# Antibody Fv variants against a cyanobacterial regulator

The target is a putative transcriptional regulator from Cyanophyceae, possibly a single domain of it. The site consists of a short loop, its two flanking helices and a helical stretch further along the chain.

Target sequence: MPVTEPLSTAILVKEIRKRLGLTQVQFAQVLGVSFQSVNRWERSKTKPLPIVLKLLEVMVREMGENGSDLLAKYFVNQY

Starting Fv: VH: QVQLVQSGAEVKKPGASVKVSCKAFGYNFANINIHWVRQAPGQGLEWVGWINGNTGLLNYAQKFQGRVTMTRDTSISTAYMELSRLRSDDTAVYYCARPNVDDQSFEIWGQGTMVTVSS VL: DIQMTQSPSSVSASVGDRVTIACRASESIINALNWYQQRPGKAPQLLIYAASNLKSGVPSRFSGSGSGTDFTLTINSLQPEDFATYYCQQAFGLTLTFGGGTKLEIK

This is the structural model for those sequences.
């Protein structure tokens, strides 16, 4: 399943943050972005830049088995 | 029922290390951070650090950098805090606590572990 | 780490009094501040989260206010059970910090 279908990046961002146990402010600090950026992503107002999406993928991969569902839904673009 | 159960009291000599455990019941340990907070007799609360049960992501208070090590074993829903090179002023009750994700407030606390450091 | 300065360190008051406790952050924490009550020999109990939100079951005589760097906890009409130690705690940073505490004693 392509990562961009039919799920939104807002759901992905929020789910990653919640699994890391962080507030939006704290998550922004980990990502090196503004609080407003995280807030807008989770409200579907804007999308993360490609470099940020790569960082999010790394974070999900570091979850191991506990992140495999997110990898399958959002980051599999094979062939 | 959600609860945190800590290991028993410890008496240590200066220069030794102590490792306190905190076992979680009644929730998914992997997705919630465990925080450690200590309180010396007659003193205030002092935050030590947190560790994420899933990823092992962690942060320590600056005061404890280099002396504290936090680990976890997700298979038994247990977090650990190890404090090395103990001094007499490390004598305190050490609590583990689970935050509310949205505001990082501590609603669930372990019973506390008394660590006494004396020569 | 963000430093939290709590004042006064102790206060002596009578049942029925209004008491105000202050907490100052070394940098803006927006509204990421929680307040706790601790009775002797017990773990702290949450009173207020996110500066001004009363935890369910906490009496309405407790209130919190402030934003940025300056925060207050107010107790209207003190009751006998309110004599305890109170702590603020910032939740803005990746590292958290408690204030030094305020001991509320019966006059």
């Amino acid at each position: 399943m392509p990562v961009t279908e039919p799920l939104s990046t807002a759901i992905l961002v929020k789910e990653i943050r919640k699994r890391l146990g962080l507030t939006q402010v704290q998550f922004a600090q980990v990502l090196g972005v503004s609080f407003q950026s995280v807030n807008r992503w989770e409200r579907s107002k804007t999308k993360p830049l490609p470099i940020v999406l790569k960082l999010l993928e790394v974070m999900v991969r570091e979850m191991g088995e506990n992140g495999s569902d997110l990898l399958a839904k959002y980051f599999v673009n094979q062939y | 029922q959600v609860q945190l159960v800590q290991s028993g009291a410890e008496v240590k000599k200066p220069g030794a290390s102590v490792k306190v455990s905190c076992k979680a019941f009644g929730y998914n340990f992997a997705n919630i951070n465990i925080h450690w907070v200590r309180q010396a007799p007659g003193q205030g609360l002092e935050w030590v650090g947190w560790i994420n049960g899933n990823t092992g992501l962690l942060n320590y208070a600056q005061k404890f950098q280099g002396r504290v090590t936090m680990t976890r074993d997700t298979s038994i829903s247990t977090a650990y805090m190890e404090l090395s090179r103990l001094r007499s002023d490390d004598t305190a009750v050490y609590y583990c606590a689970r935050p509310n994700v949205d505001d990082q407030s501590f609603e669930i606390w372990g019973q506390g572990t008394m660590v006494t450091v004396s020569s | 780490d963000i430093q939290m300065t709590q004042s006064p360190s102790s206060v002596s008051a009578s049942v029925g009094d209004r008491v105000t406790i202050a907490c100052r952050a070394s940098e803006s924490i927006i509204n990421a501040l929680n307040w706790y009550q601790q009775r002797p020999g017990k773990a702290p109990q949450l009173l207020i989260y996110a500066a001004s939100n009363l935890k369910s079951g906490v009496p309405s005589r407790f209130s919190g206010s402030g934003s940025g760097t300056d925060f207050t906890l107010t107790i209207n009409s003190l009751q006998p059970e309110d004599f305890a130690t109170y702590y603020c705690q910032q939740a803005f940073g990746l590292t958290l910090t408690f204030g030094g505490g305020t001991k509320l004693e019966i006059k």

None of these antibodies was made or assayed, so all structures and binding outcomes are computed predictions. Numbering runs sequentially along each chain, not by an antibody scheme. Each step makes one substitution in the incumbent, the best design so far.

## Step 1: Heavy-chain Val101→Tyr

Q: Val101 in CDR-H3 rests against target Gly21 in the loop. What does Val101→Tyr do to binding?

A: Predicted binding is about the same, so the incumbent stays. Tyrosine keeps that contact and reaches target Lys18, while the light-chain Leu94 backbone gains a hydrogen bond to target Gln29. The added contacts bring no clear benefit.

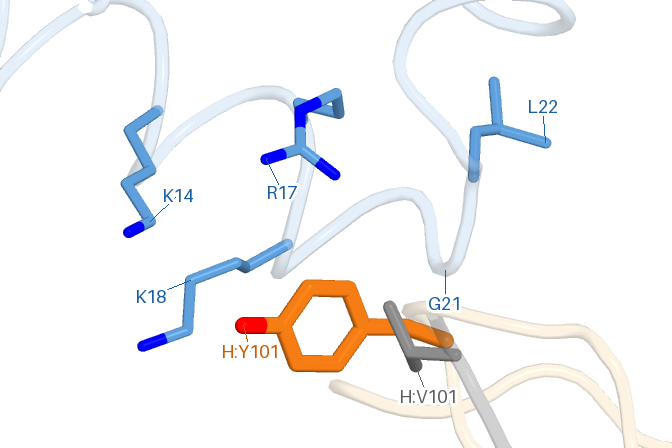
Heavy-chain Val101→Tyr near target Lys18 and Gly21, with the old side chain gray, the new one orange and target residues blue. Only one of the repeated predictions is pictured each time, with dashes for its possible hydrogen bonds; some don't hold up in repeat predictions, and the text doesn't count them.

## Step 2: Heavy-chain Val101→Ala

Q: Would Val101→Ala, shrinking the side chain on target Gly21, tighten or loosen the grip?

A: It is predicted to loosen it, and no reliable pose emerges. Since tyrosine is tolerated, the position may need a minimum of bulk to cover the loop.

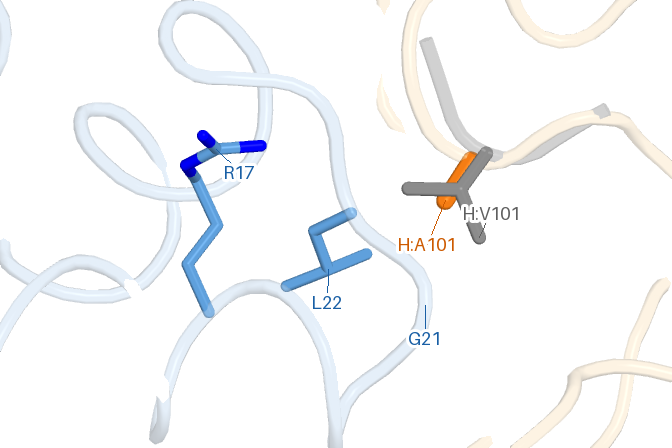
Heavy-chain Val101→Ala beside target Arg17, Gly21 and Leu22.

## Step 3: Light-chain Gly93→Glu

Q: The backbone of Gly93 in CDR-L3 hydrogen-bonds to target Gln26. If built, would Gly93→Glu beat the incumbent?

A: It is expected to fall short. The complex cannot be modelled with confidence, so contacts offer no explanation. Glycine's small size or backbone freedom may matter here.

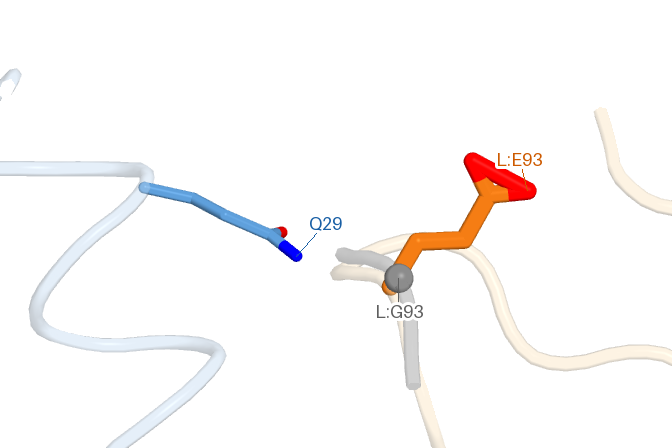
Light-chain Gly93→Glu beside target Gln29.

## Step 4: Heavy-chain Thr55→Ile

Q: Thr55 in CDR-H2 touches target Leu20 and Met63. Does Thr55→Ile hurt binding?

A: No, predicted binding improves greatly, and this becomes the incumbent. Isoleucine keeps both contacts and adds target Glu62. Trading a hydroxyl for hydrocarbon probably suits the greasy leucine and methionine.

Elsewhere, heavy-chain Asn52 loses its bond to target Arg19 and its packing against Leu20. The backbone bond to target Gln29 passes from light-chain Phe92 to Leu94.

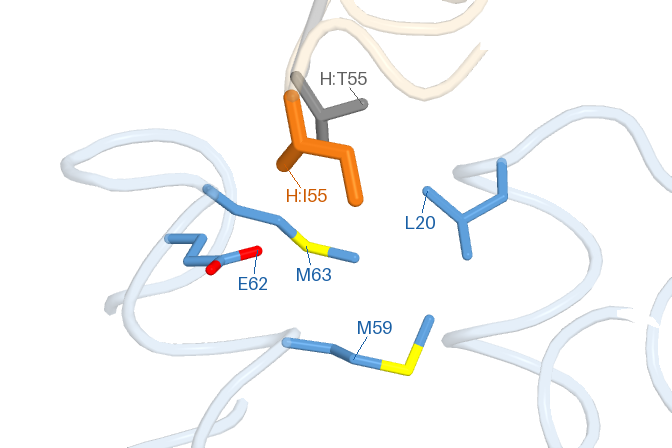
Heavy-chain Thr55→Ile among target Leu20, Met59, Glu62 and Met63.

## Step 5: Heavy-chain Gln104→Asn

Q: Gln104 in CDR-H3 lies against target Thr23 and Gln26, hydrogen-bonding to Gln26 and the Gly21 backbone. Would Gln104→Asn bind more weakly or more strongly?

A: More weakly, by prediction. Only the bond to target Gln26 survives. One methylene shorter, the amide apparently cannot reach the loop.

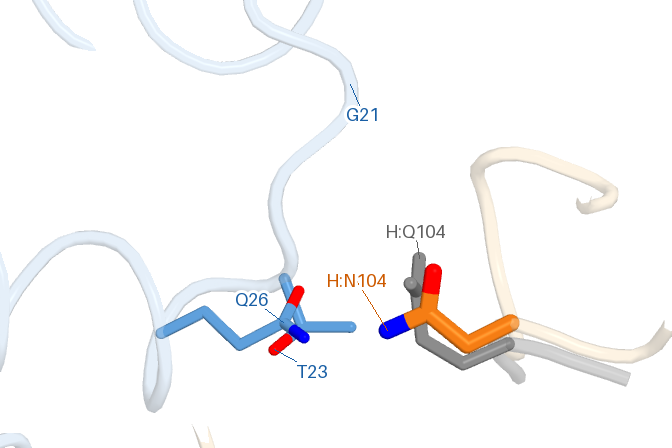
Heavy-chain Gln104→Asn with target Gly21, Thr23 and Gln26.

## Step 6: Heavy-chain Gly56→Asp

Q: Gly56 in CDR-H2 makes no lasting target contact. How does Gly56→Asp affect binding?

A: Computed binding strengthens, and the substitution is carried forward. The Asp56 backbone hydrogen-bonds to target Glu62. Heavy-chain Asn31 gains a bond to target Asn66, and heavy-chain Asn54 gains one to the target Met63 backbone. Replacing flexible glycine may steady CDR-H2 enough to outweigh placing a negative charge near the target's glutamate.

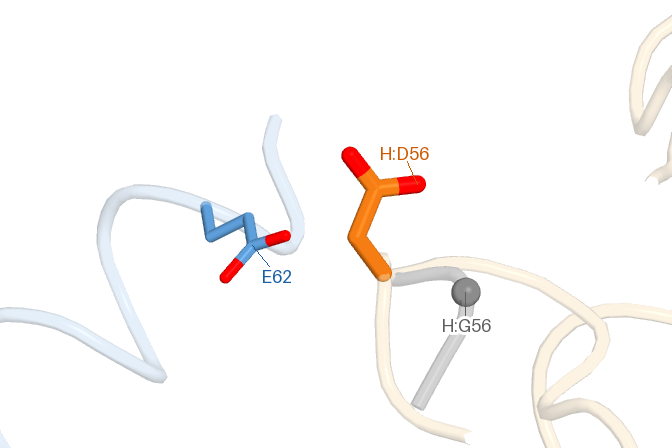
Heavy-chain Gly56→Asp beside target Glu62.

## Step 7: Heavy-chain Ile55→Arg

Q: Ile55 sits against target Leu20, Glu62 and Met63. Would Ile55→Arg tighten or loosen the hold?

A: The modelled hold loosens sharply. Arginine finds no stable contact, even with target Glu62. Heavy-chain Asn31 and Asn33 lose hydrogen bonds, although Trp50 and Asn52 of that chain gain contacts. A long, charged side chain seems ill-suited to this largely nonpolar patch.

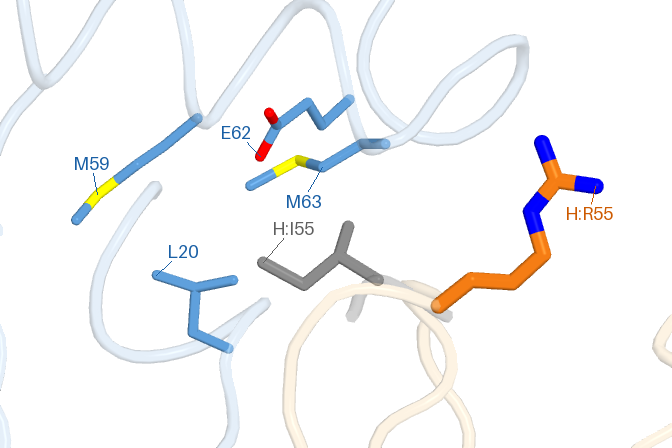
Heavy-chain Ile55→Arg with target Leu20, Met59, Glu62 and Met63.

## Step 8: Heavy-chain Gln104→Asp

Q: Gln104 spans target Gly21, Thr23 and Gln26. Would a Gln104→Asp variant outdo the incumbent?

A: It is predicted to fall far short, with no dependable pose. Aspartate is as short as asparagine and also lacks a side-chain donor for a backbone carbonyl, which may explain the larger loss.

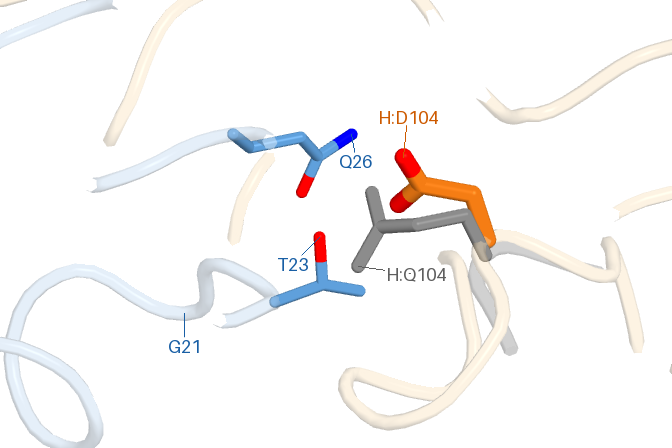
Heavy-chain Gln104→Asp, laid onto the earlier design's pose, with target Gly21, Thr23 and Gln26.

## Step 9: Heavy-chain Asn52→Leu

Q: Asn52 in CDR-H2 hydrogen-bonds to the target Leu20 backbone. Is Asn52→Leu harmful to binding?

A: Yes, predicted binding suffers badly, and the Fv cannot be placed with confidence. Leucine is similar in size but its side chain cannot hydrogen-bond, suggesting that this position needs a polar group.

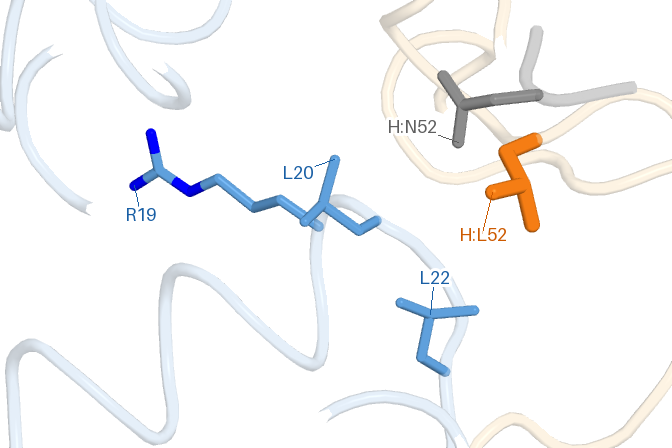
Heavy-chain Asn52→Leu near target Arg19, Leu20 and Leu22.

## Step 10: Heavy-chain Asn54→Arg

Q: Asn54 in CDR-H2 touches target Met63 and bonds to its backbone. Would Asn54→Arg make a weaker or stronger binder?

A: A much weaker one is expected. Arginine lies against target Asn66 instead. Despite new contacts elsewhere, heavy-chain Ile55 loses target Leu20 and Glu62, and heavy-chain Asn31 loses its bond to target Asn66. The long side chain probably shifts CDR-H2 off its patch.

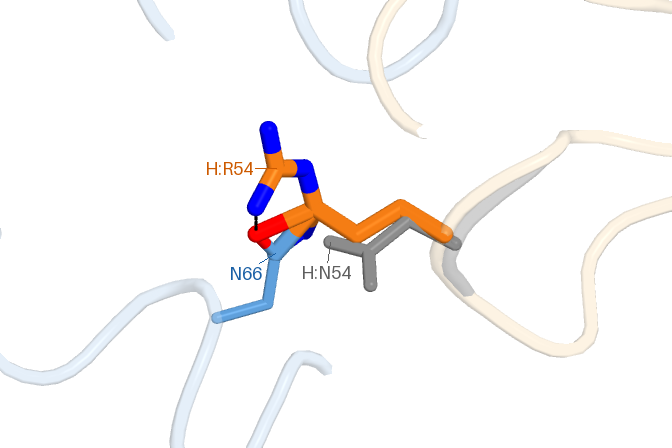
Heavy-chain Asn54→Arg near target Asn66, with the old binder laid onto the new pose.

## Step 11: Heavy-chain Ile55→Val

Q: Ile55 covers target Leu20, Glu62 and Met63. What follows from Ile55→Val?

A: Predicted binding hardly changes, and isoleucine stays. Valine keeps target Glu62 and Met63 but misses Leu20, and heavy-chain Asn54 stops packing against target Met63. Valine is shaped like the original threonine, so nonpolar character appears to matter more than reach.

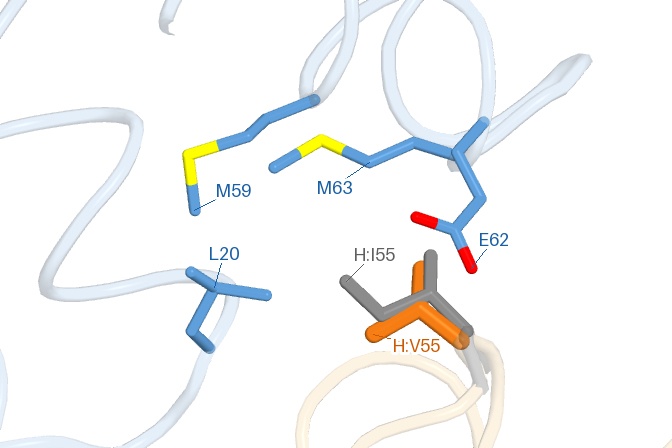
Heavy-chain Ile55→Val among target Leu20, Met59, Glu62 and Met63.

## Step 12: Heavy-chain Asn31→Glu

Q: Asn31 in CDR-H1 touches target Arg19, bonds to Asn66 and shares a backbone-to-backbone bond with Gly21. Would Asn31→Glu tighten or loosen the grip?

A: Neither, by prediction, so the incumbent stands. Glutamate retains only the contact with target Arg19, suggesting that the lost hydrogen bonds contribute little or are compensated.

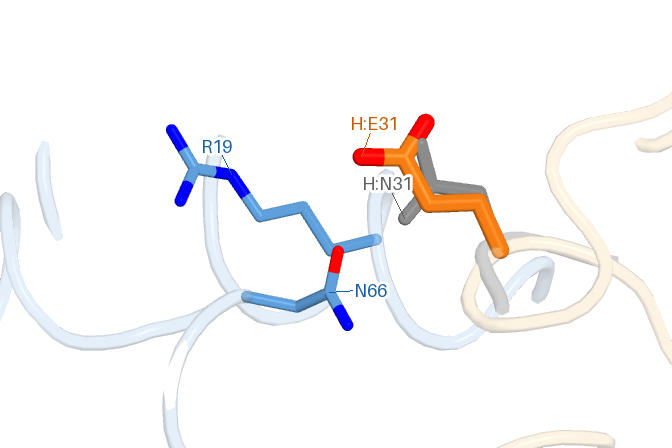
Heavy-chain Asn31→Glu with target Arg19 and Asn66.

## Step 13: Light-chain Leu94→Tyr

Q: Leu94 in CDR-L3 nestles against target Gln26, Gln29 and Val30, its backbone bonding to Gln29. If made, would Leu94→Tyr surpass the incumbent?

A: No, computed binding is far weaker. Tyrosine touches the same residues, but the backbone bond disappears. The bulky ring may push CDR-L3 away from the helix.

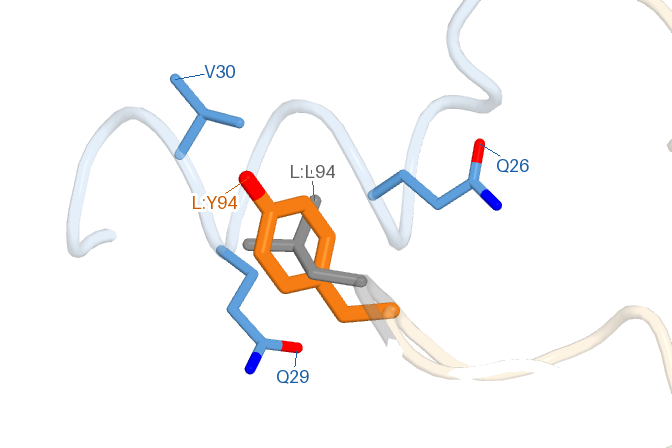
Light-chain Leu94→Tyr beside target Gln26, Gln29 and Val30.

## Step 14: Heavy-chain Leu57→Tyr

Q: Leu57 in CDR-H2 contacts target Val30. Does Leu57→Tyr cost any binding?

A: Yes, the predicted cost is large. Tyrosine settles on target Leu20 and Leu22 instead. Heavy-chain Asn52 and Asn54 switch hydrogen-bond partners, and heavy-chain Asn31 loses its bond to target Asn66. Accommodating the ring probably distorts the surrounding fit.

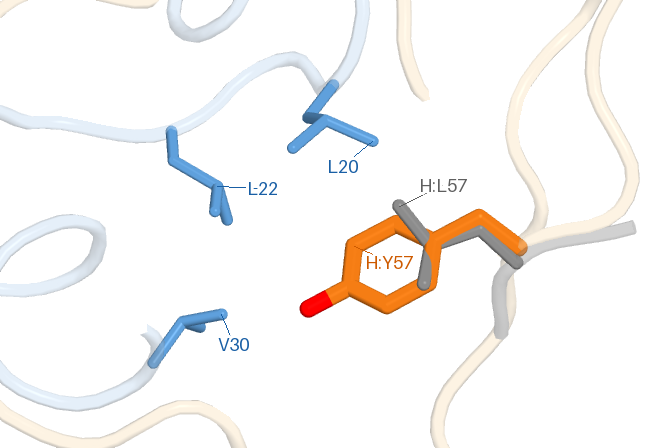
Heavy-chain Leu57→Tyr near target Leu20, Leu22 and Val30, with the old binder laid onto the new pose.

## Step 15: Heavy-chain Asp102→Gln

Q: Asp102 in CDR-H3 only grazes target Thr23. Would Asp102→Gln bind more weakly or more strongly?

A: The two are predicted to be roughly equal, and aspartate stays. Glutamine makes the same glancing contact, so the charge here seems to matter little.

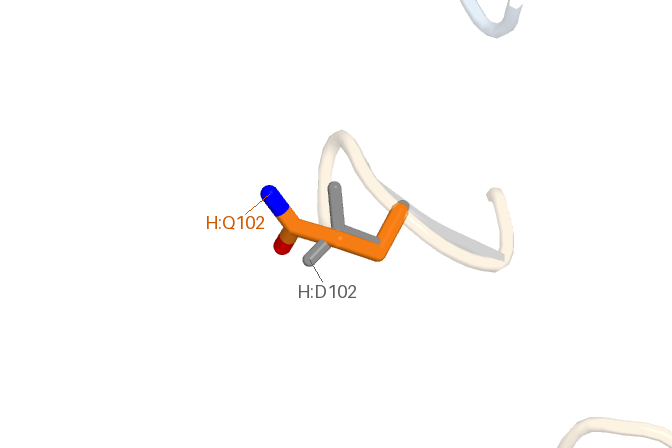
Heavy-chain Asp102→Gln, with no target residue close enough to draw.

## Step 16: Heavy-chain Asn52→His

Q: Asn52 bonds to the target Leu20 backbone. What consequence does Asn52→His have?

A: Modelled binding becomes stronger, making this the incumbent. Histidine hydrogen-bonds to the target Arg19 backbone and leans on Leu20. Its ring probably adds packing surface while supplying the polar group that leucine lacks.

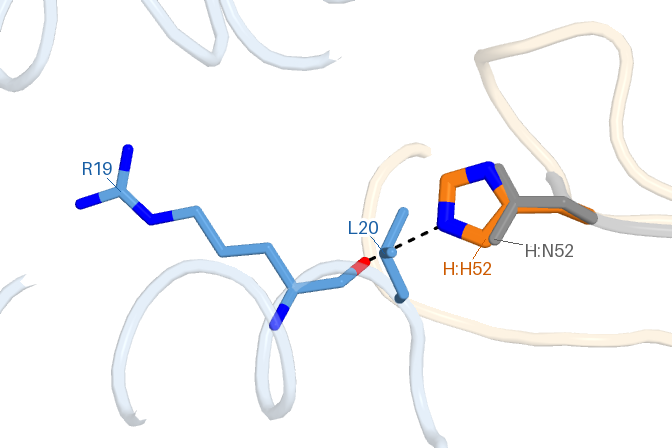
Heavy-chain Asn52→His beside target Arg19 and Leu20.

## Step 17: Heavy-chain Asn33→Ser

Q: Asn33 in CDR-H1 hydrogen-bonds to the backbone of target Leu20 and Gly21. Would Asn33→Ser tighten or loosen the hold?

A: It is predicted to loosen it greatly. Serine makes no persistent contact, and heavy-chain Gln104 loses target Thr23. The hydroxyl is probably too short in reach to replace the amide.

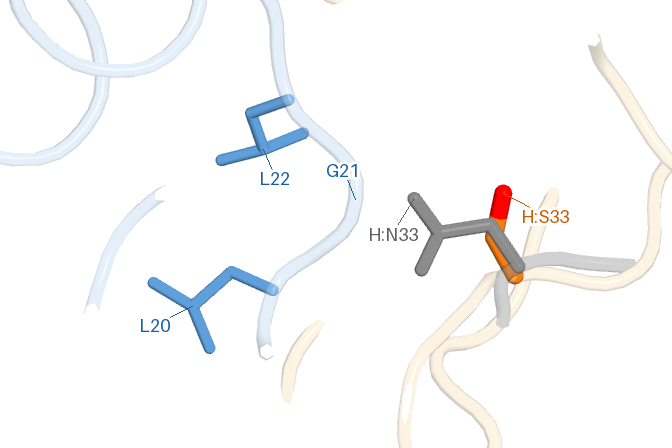
Heavy-chain Asn33→Ser near target Leu20, Gly21 and Leu22.

## The resulting design

The best design carries heavy-chain Asn52→His/Thr55→Ile/Gly56→Asp and ranks far above the start in predicted binding, with a confidently modelled interface.

Final Fv: VH: QVQLVQSGAEVKKPGASVKVSCKAFGYNFANINIHWVRQAPGQGLEWVGWIHGNIDLLNYAQKFQGRVTMTRDTSISTAYMELSRLRSDDTAVYYCARPNVDDQSFEIWGQGTMVTVSS VL: DIQMTQSPSSVSASVGDRVTIACRASESIINALNWYQQRPGKAPQLLIYAASNLKSGVPSRFSGSGSGTDFTLTINSLQPEDFATYYCQQAFGLTLTFGGGTKLEIK

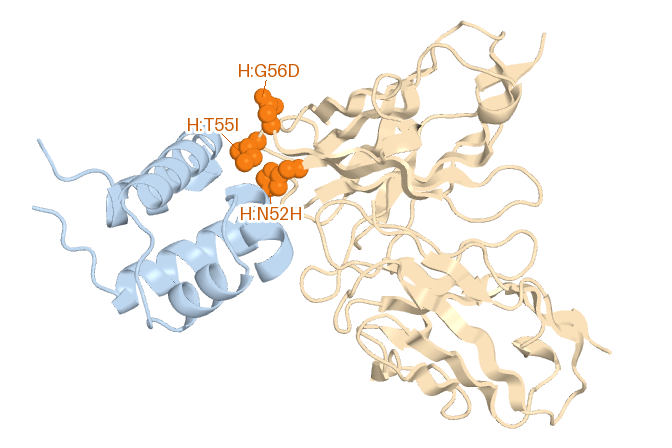
The whole final complex, with the target pale blue, the binder pale orange and side chains that differ from the start as orange spheres.

## What this target wants

The predictions favor polar side chains that reach the target backbone from Arg19 to Gly21: heavy-chain Asn33, His52 and Gln104. Beside them, they favor isoleucine or valine at heavy-chain position 55 against target Met63, flanked by heavy-chain Asn54 and Asp56. Heavy-chain Leu57 and light-chain Leu94 suit the surface around target Val30, and light-chain position 93 does better with glycine than glutamate. Heavy-chain Trp50 and light-chain Phe92 also contact the target, but no substitution tests them.

In the heavy chain, the predictions disfavor shortening residues 33, 101 or 104, removing polarity at 52, and placing arginine at 54 or 55. Tyrosine in place of either interface leucine also fares poorly. Heavy-chain Glu31, Tyr101 and Gln102 are tolerated, with no expected gain.